User: How does this starting nanobody sit on its target, an OmpR family DNA-binding response regulator from Bacteroidota?

Target: MSKHRPDMVILDIMLPDGNGLDICNVLKRNIKTHDIPVMMMSANNHLNAVKAKCDAEDFINKPFDLNDFVNRVDKHLLN

Nanobody: QVQLQESGGGLVQPGGSLRLSCTASESLSRILVIGWYRQISGKERELVARILIGSGSIDYSDSVKGRFTITRDNTKNTVYLQMNSLKRGDTAVYYCNAIDDRGFIQFVIWGQGTQVTVSS

Structure prediction before any mutation:
Amino acid sequence: MSKHRPDMVILDIMLPDGNGLDICNVLKRNIKTHDIPVMMMSANNHLNAVKAKCDAEDFINKPFDLNDFVNRVDKHLLN
Amino acid sequence: QVQLQESGGGLVQPGGSLRLSCTASESLSRILVIGWYRQISGKERELVARILIGSGSIDYSDSVKGRFTITRDNTKNTVYLQMNSLKRGDTAVYYCNAIDDRGFIQFVIWGQGTQVTVSS
Repeated sequence: MSKHRPDMVILDIMLPDGNGLDICNVLKRNIKTHDIPVMMMSANNHLNAVKAKCDAEDFINKPFDLNDFVNRVDKHLLN
Repeated sequence: QVQLQESGGGLVQPGGSLRLSCTASESLSRILVIGWYRQISGKERELVARILIGSGSIDYSDSVKGRFTITRDNTKNTVYLQMNSLKRGDTAVYYCNAIDDRGFIQFVIWGQGTQVTVSS
């Protein structure tokens, strides 16, 4: 994330070899990355529990409409 | 993550045309969404046009419909914005933006911007 930092990160909570919440927390606790917007994606059922575990800017349930997804991304990029 | 390089900006008279290019450092097949935004001086960035790569669906802002066309060339990993019938109000810095799909992680990336100036 150092020299070529992204302008936003979207994370699935379910990673093949880990938990996306850990990545969210690493990003939010690092002074170099804490201001990068993070949106968490969670399978439809436990959104409030996910909100309690990291300081992401937004949370979206899967499955989602792709147009809805890009509009939500725009909201964070343009503000 | 992908990197984006824009080109094609410049000075043009009202009614003229320009074609902007955005070249991705990796295959467009890895990109979920790629498109163009612009920042008119003193205003926030706004959507101009974008392609949802998987479906091919294209969105245009109302202010450019019928005048601008977004296209892609997968063999060159490049997306183009053909801008016709340019108006002074189209003067802006134009930015390419992409959502780079890494499966369970996506990165949103801006290009560096290219200036388009419409002036007589």

Expert: All structures and binding effects here are computed, not measured. Numbering runs sequentially along each chain, without an antibody scheme.

The binder's CDR3 lies alongside a target strand, with F104, Q106 and V108 making backbone hydrogen bonds to target D12, I10, M8 and D7. Binder V33, Y37, R45, R50 and L52 cover the helical face from target L66 to L78, where R50 forms a salt bridge with D74. This design is the first reference, and each predicted improvement replaces it.

User: Does the binder's L52W variant bind more tightly than the reference?

Expert: Yes, it is predicted to bind more tightly. In CDR2, leucine rests on target L66, while tryptophan also reaches V70. Its broad ring probably covers more of this hydrophobic helix surface. L52W joins the reference.

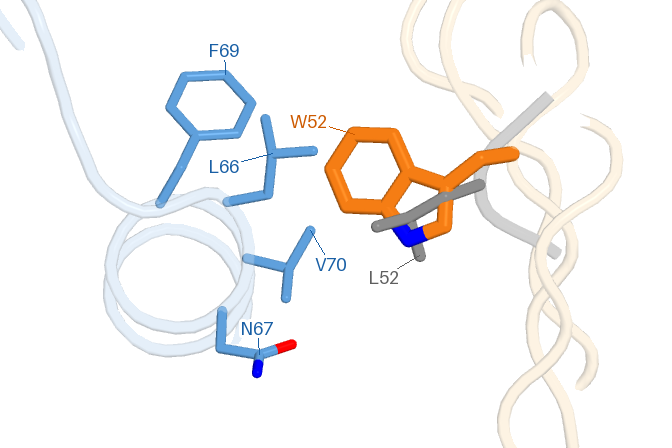
L52W near target L66, N67, F69 and V70, with the old side chain gray, the new one orange and target residues blue. Dashes in these pictures mark polar contacts in a single prediction; some don't hold up in repeat predictions, and the text doesn't count them.

User: If F104Y were made in CDR3, would binding suffer?

Expert: No, it is expected to hold steady. Both rings lie against target D12, L15 and P16 and keep the backbone bond to D12, although tyrosine loses touch with M14. The hydroxyl brings no evident benefit, so F104 stays.

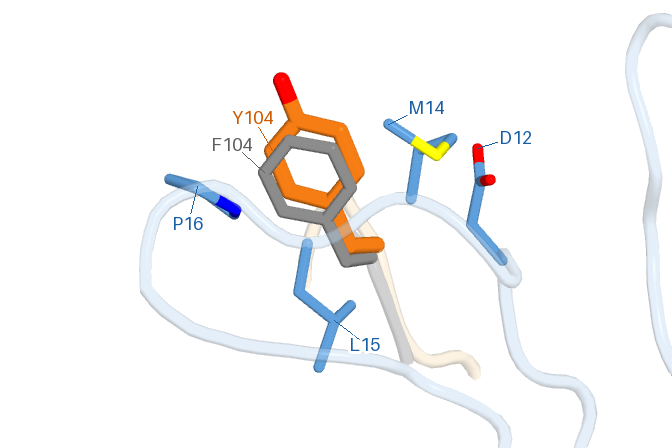
F104Y beside target D12, M14, L15 and P16.

User: Should D59E be considered a gain-of-binding variant?

Expert: No, the prediction is neutral. This CDR2 aspartate only grazes target N67, and glutamate finds no lasting partner. The position seems too peripheral for a longer acid to matter, and D59 remains.

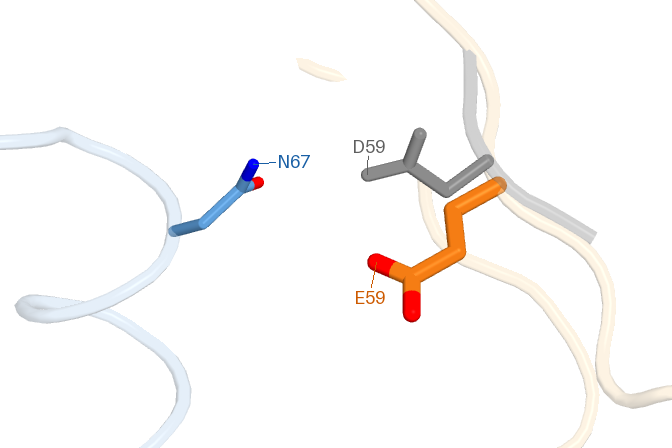
D59E with target N67.

User: Is Q106L harmful or helpful to the complex?

Expert: Helpful, by prediction. Leucine keeps glutamine's backbone bond and packing with target I10 and adds F69, which binder I99 now contacts too. A nonpolar side chain likely suits these greasy neighbors better than an amide. Q106L is carried forward.

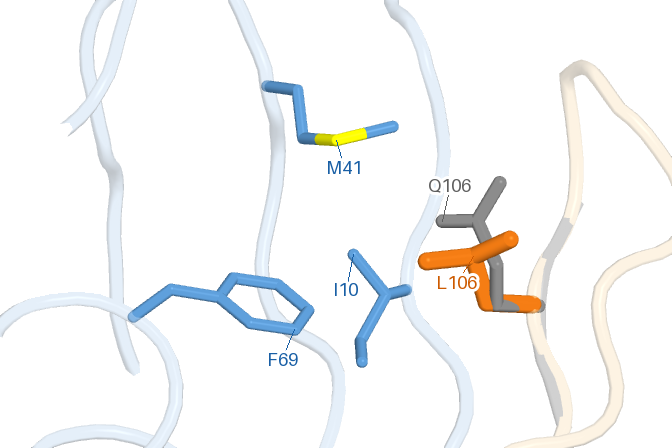
Q106L among target I10, M41 and F69.

User: Is binding enhanced by V108I?

Expert: No, modelled binding is diminished. Valine nestles among target M8, V73 and L77. Isoleucine keeps the backbone bonds but trades V73 for I10, and binder I99 also loses V73. The extra carbon may disturb a snug fit, so valine stays.

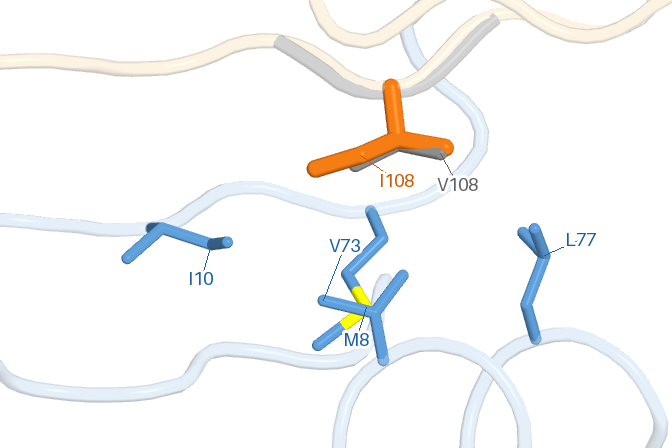
V108I among target M8, I10, V73 and L77.

User: Does I105K bind more tightly than the reference?

Expert: No, predicted binding is far weaker. Isoleucine packs against target L11, whereas lysine merely brushes I10, L11, L15 and I23, and binder R45 loses target L78. A charge is probably costly in such nonpolar surroundings. I105 is retained.

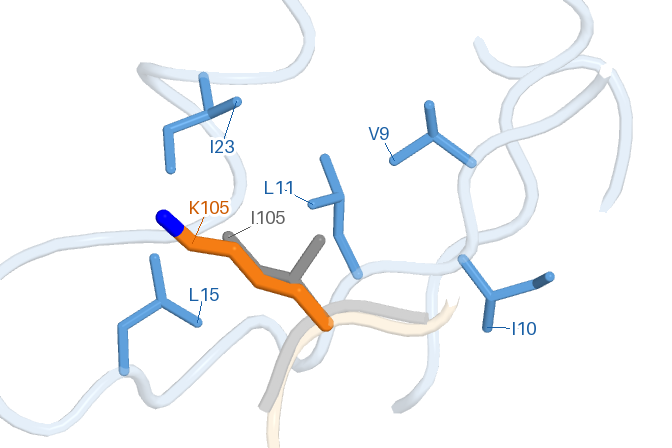
I105K near target V9, I10, L11, L15 and I23.

User: Would binding suffer with N97F?

Expert: Yes, it is predicted to suffer badly, and the mutation is dropped. This CDR3 asparagine only skims target L77. With phenylalanine, the binder cannot be placed reliably, so crowding by the ring is a guess that contacts cannot confirm.

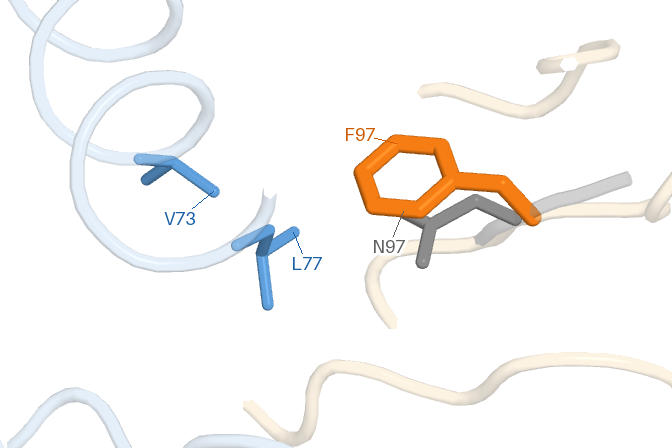
N97F near target V73 and L77.

User: With L106 now present, is F104Y a gain-of-binding variant?

Expert: No, computed binding is again neutral. Either ring touches target D12, L15 and P16 with the backbone bond intact. The reference keeps phenylalanine.

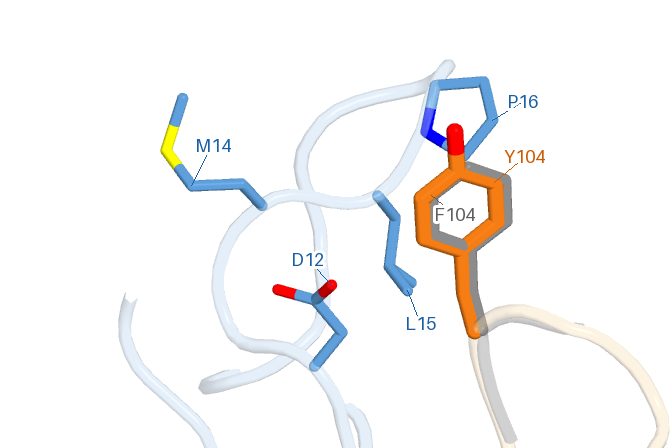
F104Y with target D12, M14, L15 and P16.

User: Is I105L harmful or helpful?

Expert: Harmful, according to the prediction. Leucine still meets target L11, but binder R45 loses target L78 and binder L106 loses target F69. Hydrophobicity alone seems insufficient here; isoleucine, branched close to the backbone, may hold the strand shape better. It stays.

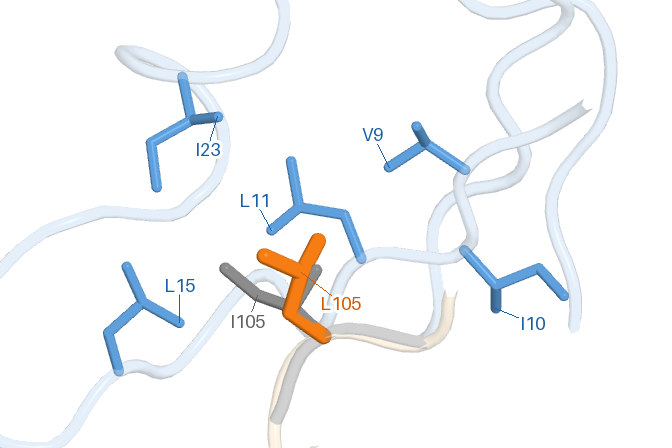
I105L near target V9, I10, L11, L15 and I23.

User: Does F104N enhance binding?

Expert: No, it is expected to diminish it. Asparagine keeps only target L15, giving up the ring's packing on D12 and P16 and the backbone bond to D12. An aromatic side chain apparently anchors this end of the pairing, so F104 remains.

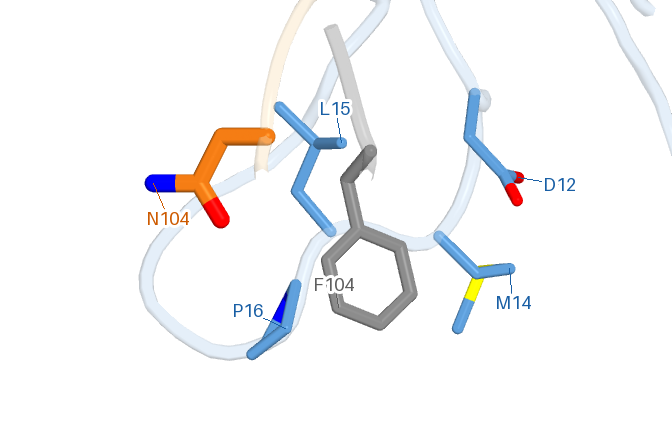
F104N beside target D12, M14, L15 and P16.

User: Does I109V bind more tightly than the reference?

Expert: No, predicted binding is essentially unchanged. Both CDR3 side chains rest on target P6, suggesting that isoleucine's extra carbon contributes little. The reference is left as it is.

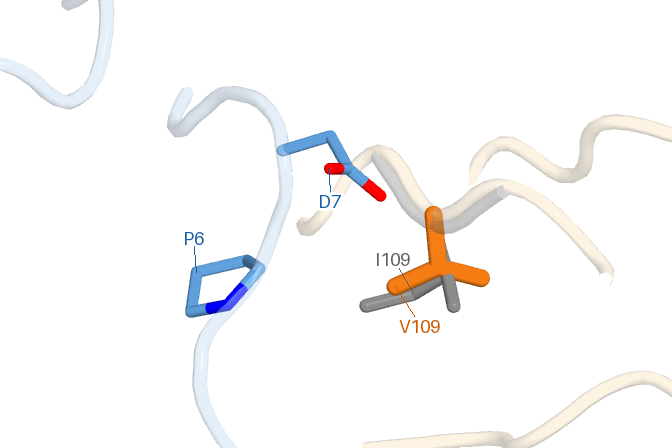
I109V next to target P6 and D7.

User: If F104Y+L106M were made, would binding suffer?

Expert: No, it is actually predicted to improve. Y104 adds target M14 to the ring's contacts, M106 keeps target I10 while exchanging F69 for M41, and binder I105 gains target V9. Flexible methionine may settle well here, but it has no separate test. Although F104Y alone is neutral in the predictions, the credit belongs to the pair, and both enter the reference.

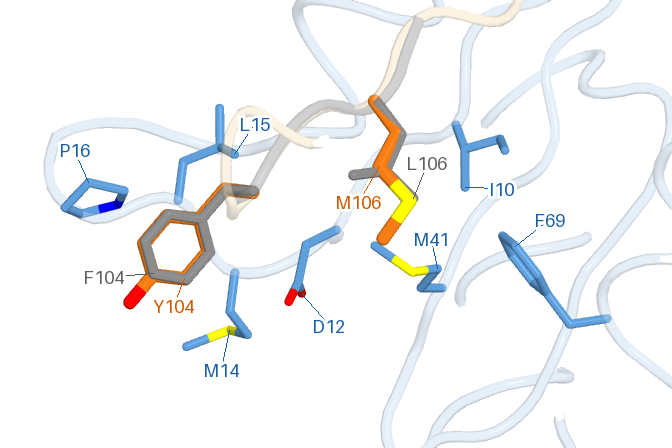
F104Y+L106M among target I10, D12, M14, L15, P16, M41 and F69.

User: Should L32I+Y104F count as a gain-of-binding variant?

Expert: No, it is modelled as neutral. In CDR1, L32 touches target F69, while isoleucine makes no stable contact. Restoring F104 gives up target M14. Neither contact looks essential, although the mutations' separate effects are unresolved. Neither is kept.

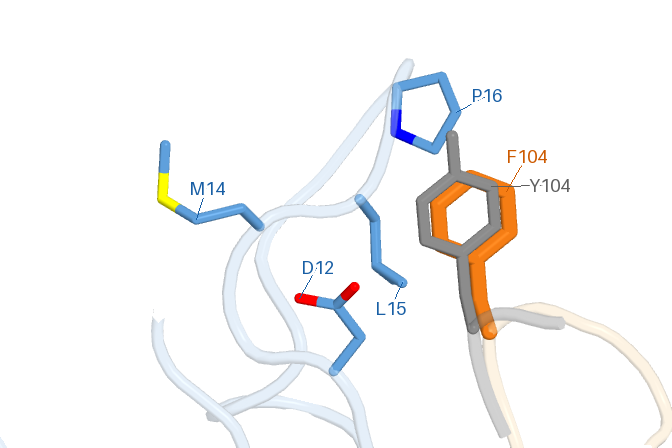
The Y104F mutation beside target D12, M14, L15 and P16.

User: Is G103R harmful or helpful?

Expert: Neither; it is predicted to be roughly neutral. This CDR3 glycine lightly touches target M41, arginine finds no consistent partner, and binder Y104 loses target M14. The charge is probably tolerated because it stays outside the interface. Glycine remains.

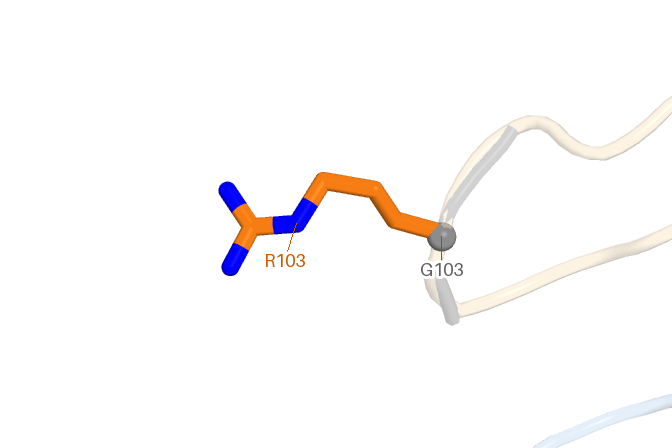
G103R, with no target residue close enough to be drawn.

User: Is binding enhanced by I105F+V108I?

Expert: No, computed binding is diminished. F105 keeps target L11 but swaps V9 for I23, and I108 again swaps V73 for I10. V108I is already unfavorable alone, so the loss cannot be pinned on phenylalanine. The pair is discarded.

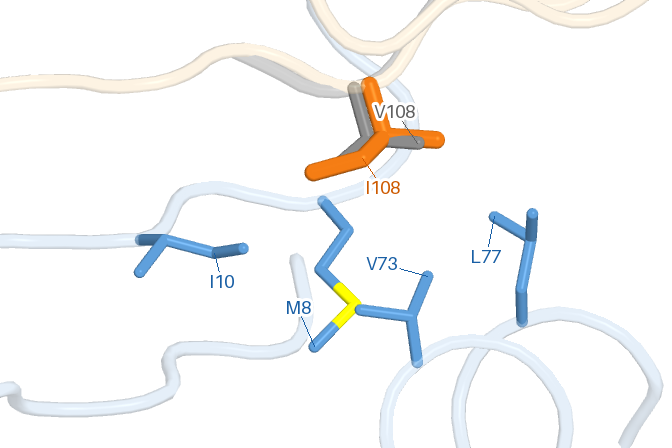
The V108I mutation among target M8, I10, V73 and L77.

User: Does M106F bind more tightly than the reference?

Expert: No, expected binding is essentially unchanged. Phenylalanine keeps target I10 and M41 and adds F69, while binder Y104 loses target M14. The site appears to accept different hydrophobic shapes without rewarding extra bulk. M106 stays.

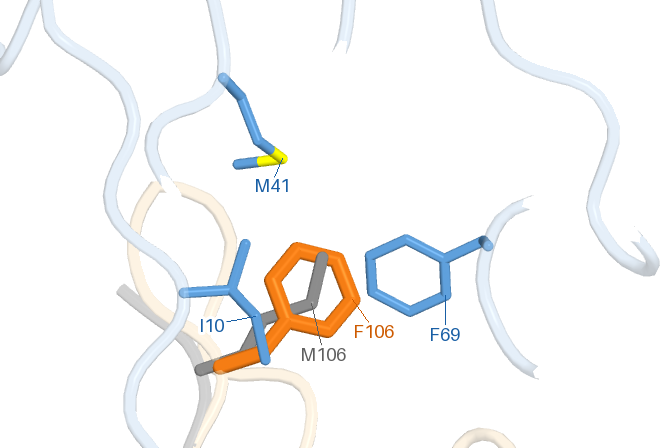
M106F among target I10, M41 and F69.

User: Which design is best overall, and what does this target want?

Expert: The best carries L52W+F104Y+Q106M. It is predicted to bind far better than the start, with a confidently modelled interface.

Its sequence: QVQLQESGGGLVQPGGSLRLSCTASESLSRILVIGWYRQISGKERELVARIWIGSGSIDYSDSVKGRFTITRDNTKNTVYLQMNSLKRGDTAVYYCNAIDDRGYIMFVIWGQGTQVTVSS

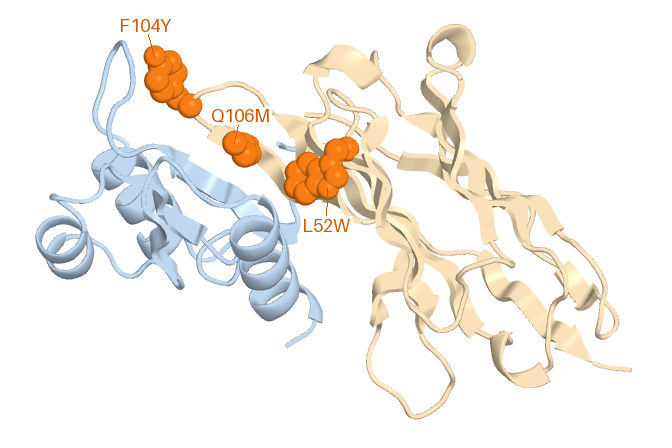
The whole final complex, with the target pale blue, the binder pale orange and side chains that differ from the start as orange spheres.

The predictions favor a CDR3 that pairs backbone to backbone with the target between D7 and D12 and presents well-fitted, largely nonpolar side chains. That means an aromatic ring at binder 104 against target L15 and P16, isoleucine at 105 against V9 and L11, a hydrophobic residue such as methionine or phenylalanine at 106 against I10 and M41, and valine at 108 among M8, V73 and L77.

On the helical face, they favor tryptophan at binder 52 over target L66 and V70. Binder Y37 and R50 supply polar partners for target D74, though no mutation tests them. Binder positions 59, 103 and 109 tolerate the changes tried, without predicted gain.

The predictions argue against lysine or even leucine at binder 105, a small polar residue at 104, extra bulk at 108 and phenylalanine at 97.